Engineer: The target is a mycobacterial alpha/beta hydrolase fold family protein, possibly just one domain of it: MNTVNSKPRTVTFSGAGGITLVADEWNRGLAASADRPTVLMLHGGGQNRFSWKNTGQILADKGFHVVALDSRGHGDSDRAPDADYAVETLTSDVMHVLDAIGRPVIVIGASMGGLTGILVAHRPARKR

The starting design is a 64-residue minibinder: MIILSVIPLDPDNEVLALELIDKKGKITPIDTSKKIKSKKKLSKKLKKNIKEITKELIKEIKKQ

Here is the predicted structure of the unmutated complex.
């Protein structure tokens, strides 16, 4: 079987307020489907995307499209202007990322990332 | 503590699955919507994939 499981690629997304968010992406080009959604991984407070490096690689090796995101002010992502780390702003960042990578998505979050994932899951899609 | 949320293609603000995974690896399904009258359950393939992902999350939790 010809697998395309390679090392992740570092990619960027625009976040709320136009900041740059950095992520690692495995298996770019795999189409998400209702049965096999893209996996978006959100670290906890004080951590970064490397908290998910091993798990992300394992899931990618199992054939998932995986994205592990550095939240604003963490890892290689931009710092929050005016120290805006409100959970609503973190949620908006993730909504920007979802719009860029497409749905359906499984969001996996630890601690802070878990709360963000819950809030993202309960937000209605907006036409704009 | 790890939370897994499934966000569907449908923008109707519906959460298909929500699981809380504690530091002992115990899974607590969280039903956040009593309005979901599912005549259609999650597909077998999606359930299998969620279970596989959850298994890897539990392994990661236990390493810490």

Where does it sit?

Analyst: The binder's first strand pairs with the target strand running from Val105 to Gly109. Its helix lies against target Trp52, Leu59, Lys62 and Phe64, reaching the loop at Asp35 and Pro37. All structures and effects of edits here are inferred by computation, not measured.

Engineer: So if I introduce I3N/L9P/S43Q, does predicted binding go down?

Analyst: Yes, sharply, with no reliable pose. Binder Ile3 originally packs against target Gly114 and Ile118, Leu9 against Arg103 and Pro104, and Ser43 hydrogen-bonds to Asp35. Asparagine may be too polar, and proline lacks the backbone NH for strand pairing.

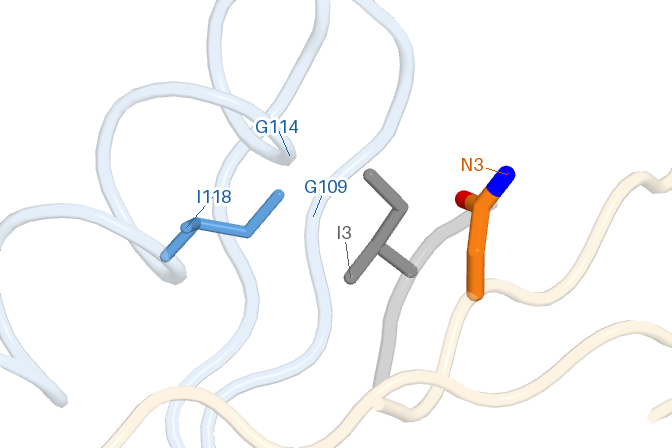
I3N overlaid on the earlier pose near target Gly109, Gly114 and Ile118, with the old side chain gray, the new one orange and target residues blue. Throughout, dashed lines are the polar contacts of just the one model drawn; the description keeps to bonds found in a majority of the models.

Engineer: For L46I/E52K, which way does computed binding move?

Analyst: Far downward, without a dependable pose. Binder Leu46 normally rests on target Asp35 and Pro37, while Glu52 forms a salt bridge with target Lys62. Reversing that charge plausibly brings repulsion, though L46I may contribute.

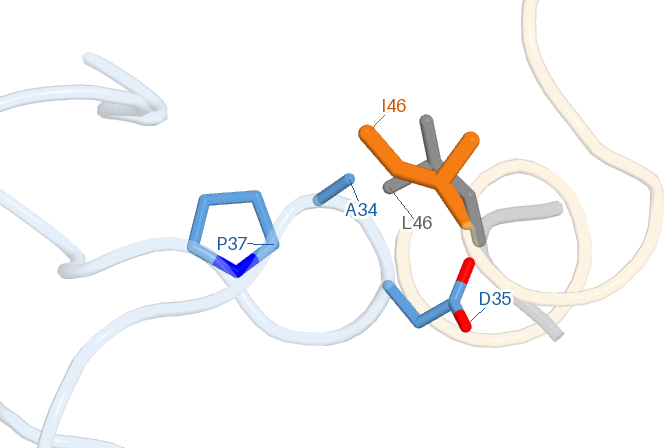
L46I beside target Asp35 and Pro37.

Engineer: Characterise the modelled outcome of L46N/N49H.

Analyst: Badly impaired binding, and the placement is uncertain. Binder position 46 loses its hydrophobic side chain. A bulkier ring replaces Asn49, which hydrogen-bonds to the target's Asp35 backbone and touches Phe64. Either could matter.

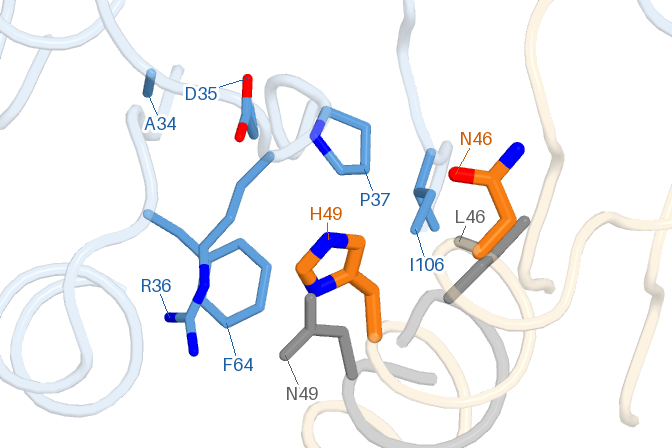
L46N/N49H near target Asp35, Pro37 and Phe64.

Engineer: Does I2L/N49Q retain less predicted affinity than the working design?

Analyst: Yes, far less, with no trustworthy pose. Both edits look mild, but leucine reshapes the binder side chain lying on target Trp52 and Ala110, and glutamine may overshoot the Asp35 backbone.

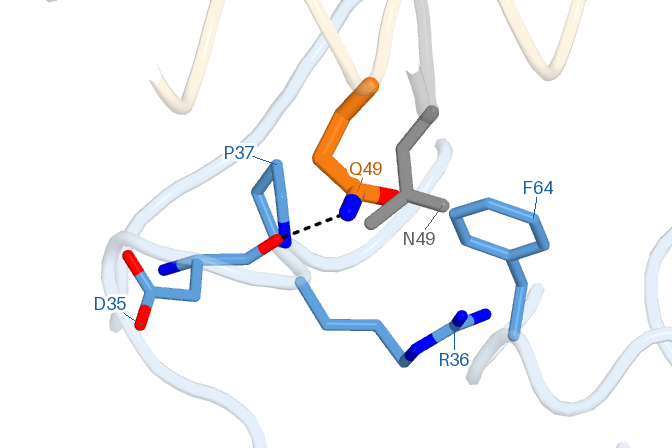
N49Q near target Asp35, Arg36 and Phe64.

Engineer: Up, down, or flat: expected binding after L9I/N13Y/I53L?

Analyst: Down. Binder Ile9 trades packing on target Arg103 and Pro104 for a backbone bond to Val105, and position 13 still has no steady partner. Leu53 adds target Val39, Ile106 and Ile108 to Leu59 and Phe64. Binder Glu60 gains target Thr55, while Leu57 loses Trp52. These contacts don't clearly explain the decline.

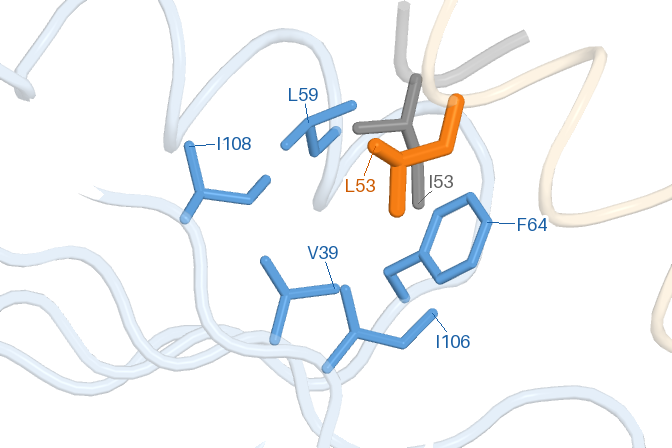
I53L among target Val39, Leu59, Phe64, Ile106 and Ile108.

Engineer: If I introduce I2L/S5W/I53K, does modelled binding fall?

Analyst: Yes, steeply, and no convincing pose emerges. Besides reshaping binder position 2, this puts a large ring where Ser5 pairs with target Val107, and a charge where Ile53 meets Leu59 and Phe64. Crowding and charge burial are both plausible costs.

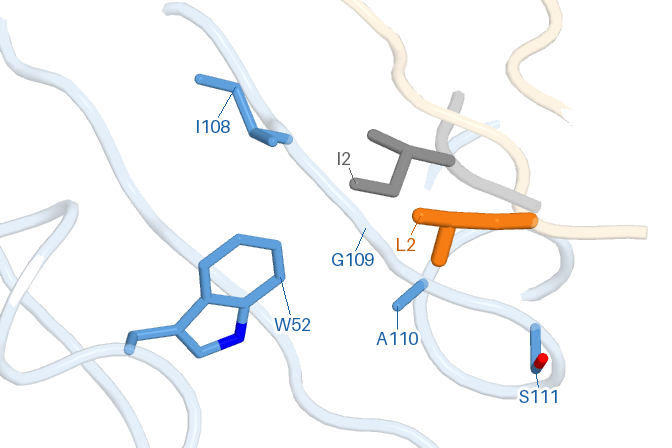
I2L near target Trp52 and Ala110.

Engineer: For E52R/E60H, indicate the direction of any predicted change.

Analyst: Downward, with an unreliable pose. Binder Glu60 only grazes target Thr55, so suspicion falls on arginine replacing the acid paired with target Lys62. That fits the earlier variant with E52K, though neither isolates the reversal.

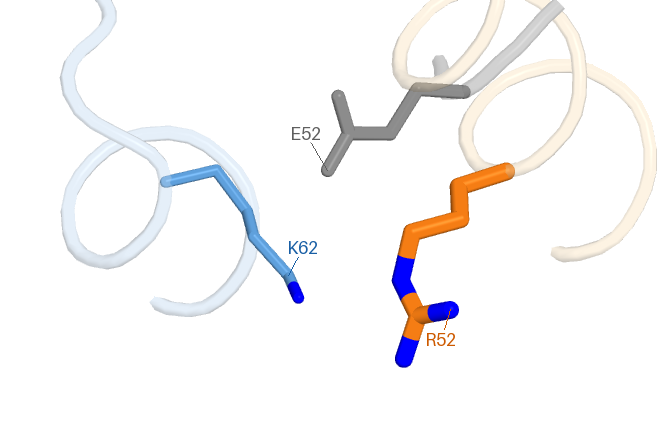
E52R beside target Lys62.

Engineer: How would you characterise computed binding for S5N/E56Y?

Analyst: Severely impaired, with no clear placement. Tyrosine cannot keep binder Glu56's salt bridge to target Lys62, and asparagine, a poor strand former, may disturb position 5's pairing with target Val107.

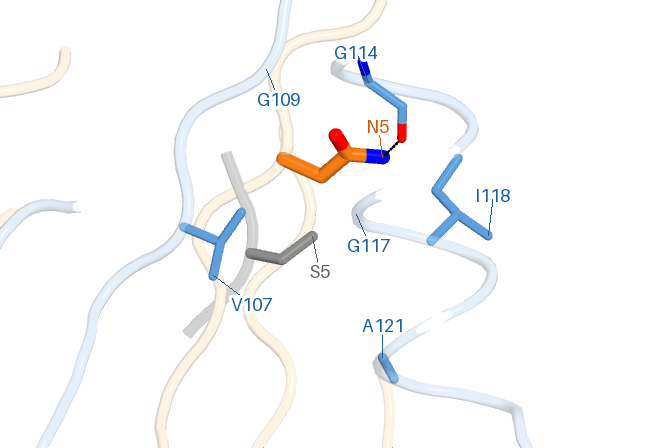
S5N near target Val107, Gly114 and Ile118.

Engineer: Is S43R/E56M expected to retain less affinity?

Analyst: Yes, less. Binder Arg43 loses serine's hydrogen bond to target Asp35. Met56 still packs on target Ile58 and Leu59 but leaves Lys62. The pose shifts, also separating binder Glu52 from Lys62 and Leu46 from Asp35. Losing the helix's polar anchors probably hurts.

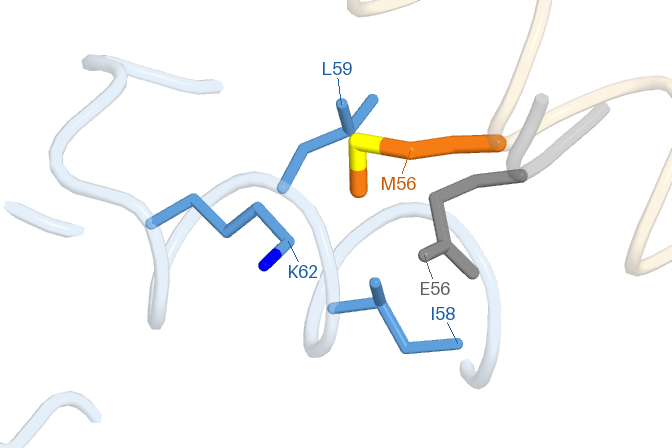
E56M near target Ile58, Leu59 and Lys62.

Engineer: Up, down, or flat in the predictions: K45S/N49W?

Analyst: Far down, without a credible pose. Serine may be too short to keep binder Lys45's contact with target Asp35, and tryptophan too large for Asn49's place between Asp35 and Phe64.

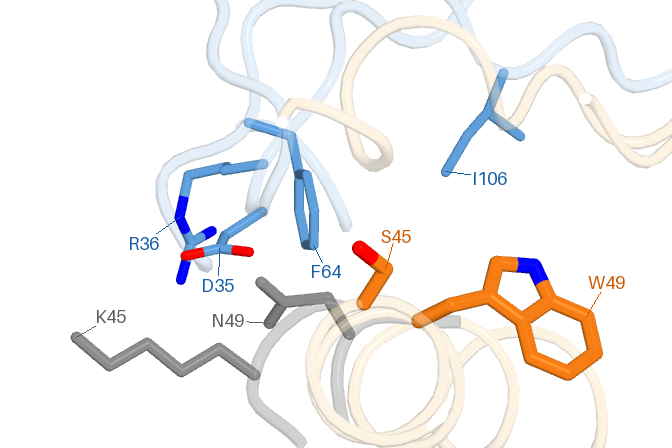
K45S/N49W overlaid on the earlier pose near target Asp35, Arg36 and Phe64.

Engineer: So with L4K/L57K, does predicted binding drop?

Analyst: Yes, heavily, leaving the pose undetermined. Binder Leu4 covers target Ile106 and Ile108, and Leu57 covers Trp52 and Ile108. Lysines probably suit this greasy surface poorly.

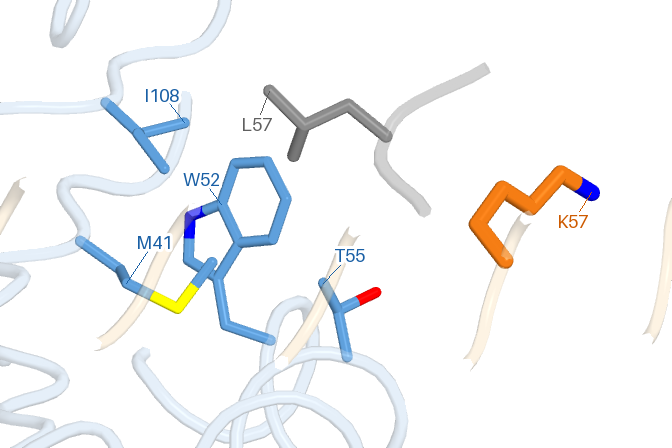
L57K overlaid on the earlier pose near target Trp52 and Ile108.

Engineer: For L4I alone, which direction does modelled binding take?

Analyst: Essentially no change. Binder Ile4 only brushes target Ile106, Val107 and Ile108, where leucine packs more fully, so a snug fit here seems dispensable. The starting sequence remains the working design.

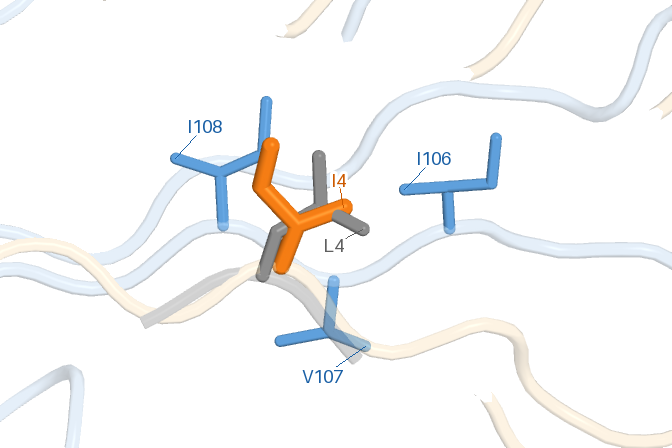
L4I beside target Ile106, Val107 and Ile108.

Engineer: Characterise the predicted outcome of P8A/N49D.

Analyst: Greatly improved binding, and this becomes the working design. Binder Asp49 exchanges asparagine's hydrogen bond to the target's Asp35 backbone for a salt bridge with Arg36, and packs on Pro37 and Phe64. Ala8, like the proline, makes little contact, but restores a backbone NH.

The strand also slides along its partner. Binder Ser5 now pairs with target Gly109, Ile7 pairs with Val107, and Leu4 packs on Ala110. The backbone bonds from binder Met1 and Ile3 disappear, as does Ile2's contact with target Trp52. The charge pair and a more regular strand could both help, but this step cannot separate them.

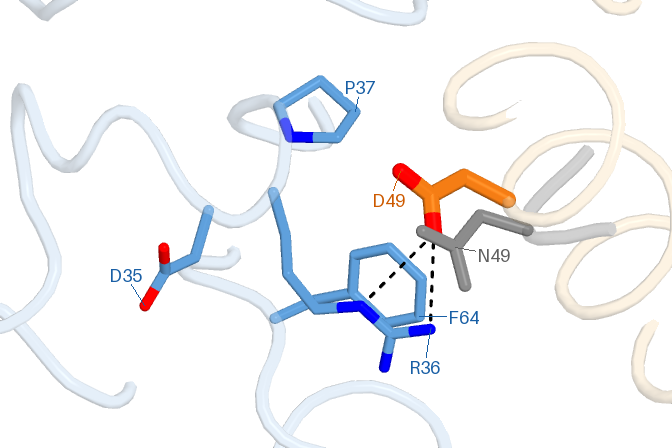
N49D near target Arg36, Pro37 and Phe64.

Engineer: Does P11K retain less computed affinity than that design?

Analyst: No, it holds more and is carried forward. Binder Pro11 rests on target Arg103, whereas Lys11 lies against Pro104. No salt bridge appears, so the gain may come from a freer loop or packing by lysine's long carbon chain.

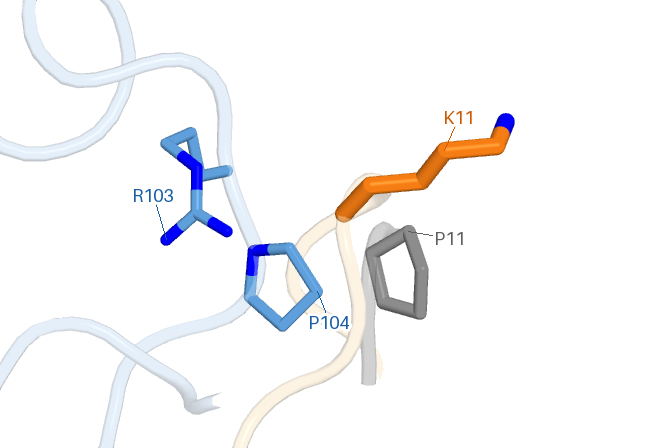
P11K beside target Arg103 and Pro104.

Engineer: Up, down, or flat: modelled binding after I3F/L4I/I7L?

Analyst: Up, and all three join the working design. Where binder Ile3 makes only glancing contact, Phe3 bonds to the target's Ser111 backbone and covers Gly114 and Ile118. Glycine's lack of a side chain may leave room for the ring. Binder Ile4 stays on target Ala110. Leu7 keeps the backbone bond to Val107 but moves its packing from Gly117 and Ile118 to Val107, Val120 and Ala121.

Binder Ile2, Ser5 and Leu20 gain contacts with target Ser111, Gly114 and Ile118 respectively, while binder Asn13, Leu46 and Glu52 lose Leu98, Ile106 and Phe64. Fuller coverage of the target helix is a plausible reason, with credit unassigned among the edits.

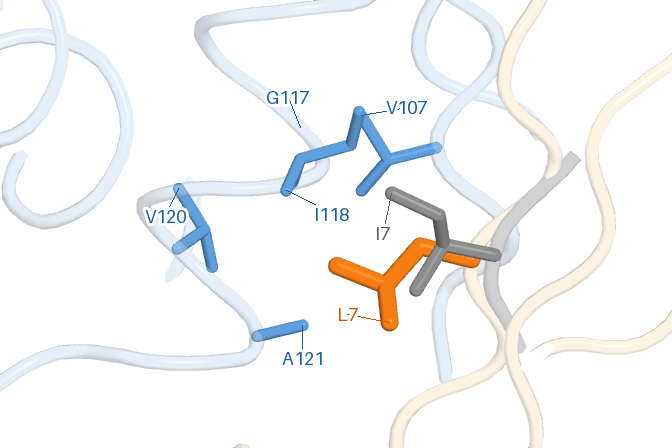
I7L among target Val107, Ile118, Val120 and Ala121.

Engineer: If I introduce D10M/L20V/E56M, does expected binding go down?

Analyst: Yes, a long way. Binder Met10 picks up target Pro104 as Lys11 loses it, and the shorter Val20 scarcely reaches Ile118. Met56 packs on target Thr55, Ile58 and Leu59 but again gives up the Lys62 salt bridge. New packing by binder Phe3 and Ser5 apparently fails to compensate.

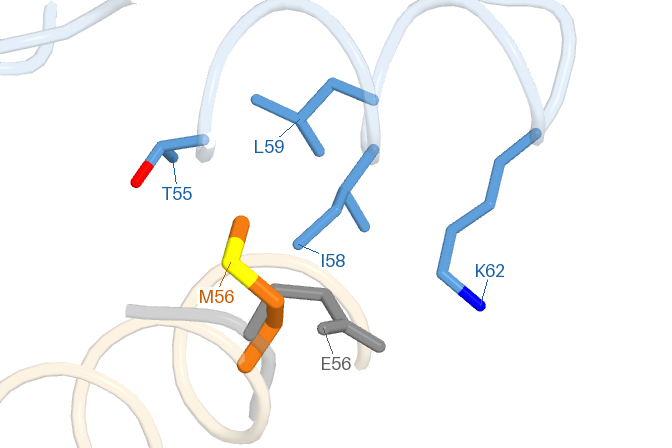
E56M near target Thr55, Ile58, Leu59 and Lys62.

Engineer: For M1V/A8Q/E52D, indicate the predicted direction.

Analyst: Strongly downward. Binder positions 1 and 8 make little contact before or after. Asp52 keeps glutamate's charge but seems too short, losing the salt bridge to target Arg36 and most contact with Lys62. Binder Ile2, Leu9 and Lys11 also release target Ser111, Leu98 and Pro104, so the cause may be shared.

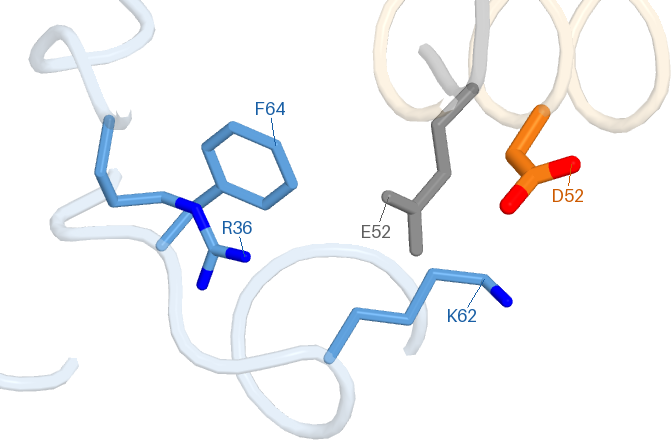
E52D near target Arg36, Lys62 and Phe64.

Engineer: Characterise the computed outcome of F3V/I53V.

Analyst: Impaired binding. Binder Val3 keeps the backbone bond to target Ser111 but loses the ring's packing there and on Gly114 and Ile118. Val53 retains isoleucine's partners, target Leu59, Phe64, Ile106 and Ile108. Binder Ile50 gains target Ile106, and Ile2 loses its bond to Ser111. The missing ring is the likelier cause, though unproven.

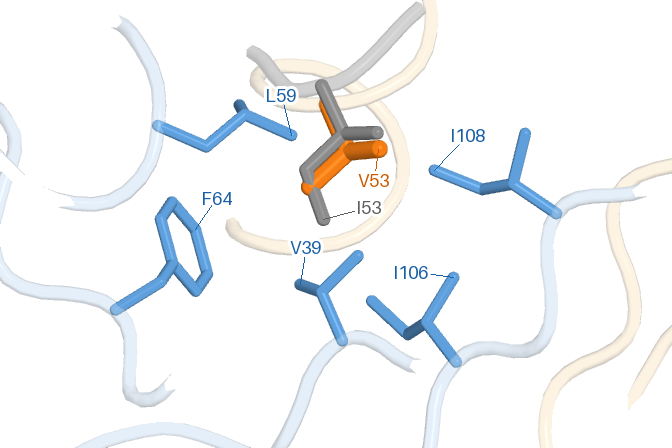
I53V among target Leu59, Phe64, Ile106 and Ile108.

Engineer: Which design comes out best overall?

Analyst: The one carrying I3F/L4I/I7L/P8A/P11K/N49D. It has a confidently modelled interface and is predicted to bind far better than the start: MIFISVLALDKDNEVLALELIDKKGKITPIDTSKKIKSKKKLSKKLKKDIKEITKELIKEIKKQ

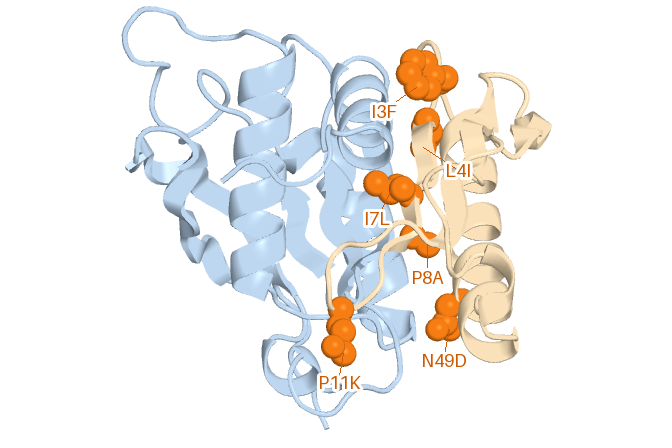
The final complex, with the target pale blue, the binder pale orange and side chains that differ from the start as orange spheres.

Engineer: What does this target want from a binder?

Analyst: The predictions favor a binder strand whose positions 3, 5, 7 and 9 pair with target Ser111, Gly109, Val107 and Val105. The best combination has an aromatic at binder position 3, a small residue at 5, and aliphatic side chains at 7 and 20 against the target helix around Ile118. It has alanine at 8 and lysine at 11 in place of prolines.

On the binder helix, they favor hydrophobic Leu46 on target Pro37, and Ile53 and Leu57 over Trp52, Leu59, Phe64 and Ile108. Around these, binder Asp49 and Glu52 pair with target Arg36, Glu56 with Lys62, and Lys45 with Asp35.

They argue against charges at binder positions 4, 53 and 57, reversing or shortening the acid at 52, removing the acid at 56, bulk at 49, and smaller side chains at 3 or 20. Most of this rests on combined edits, so the overall pattern is firmer than any single position.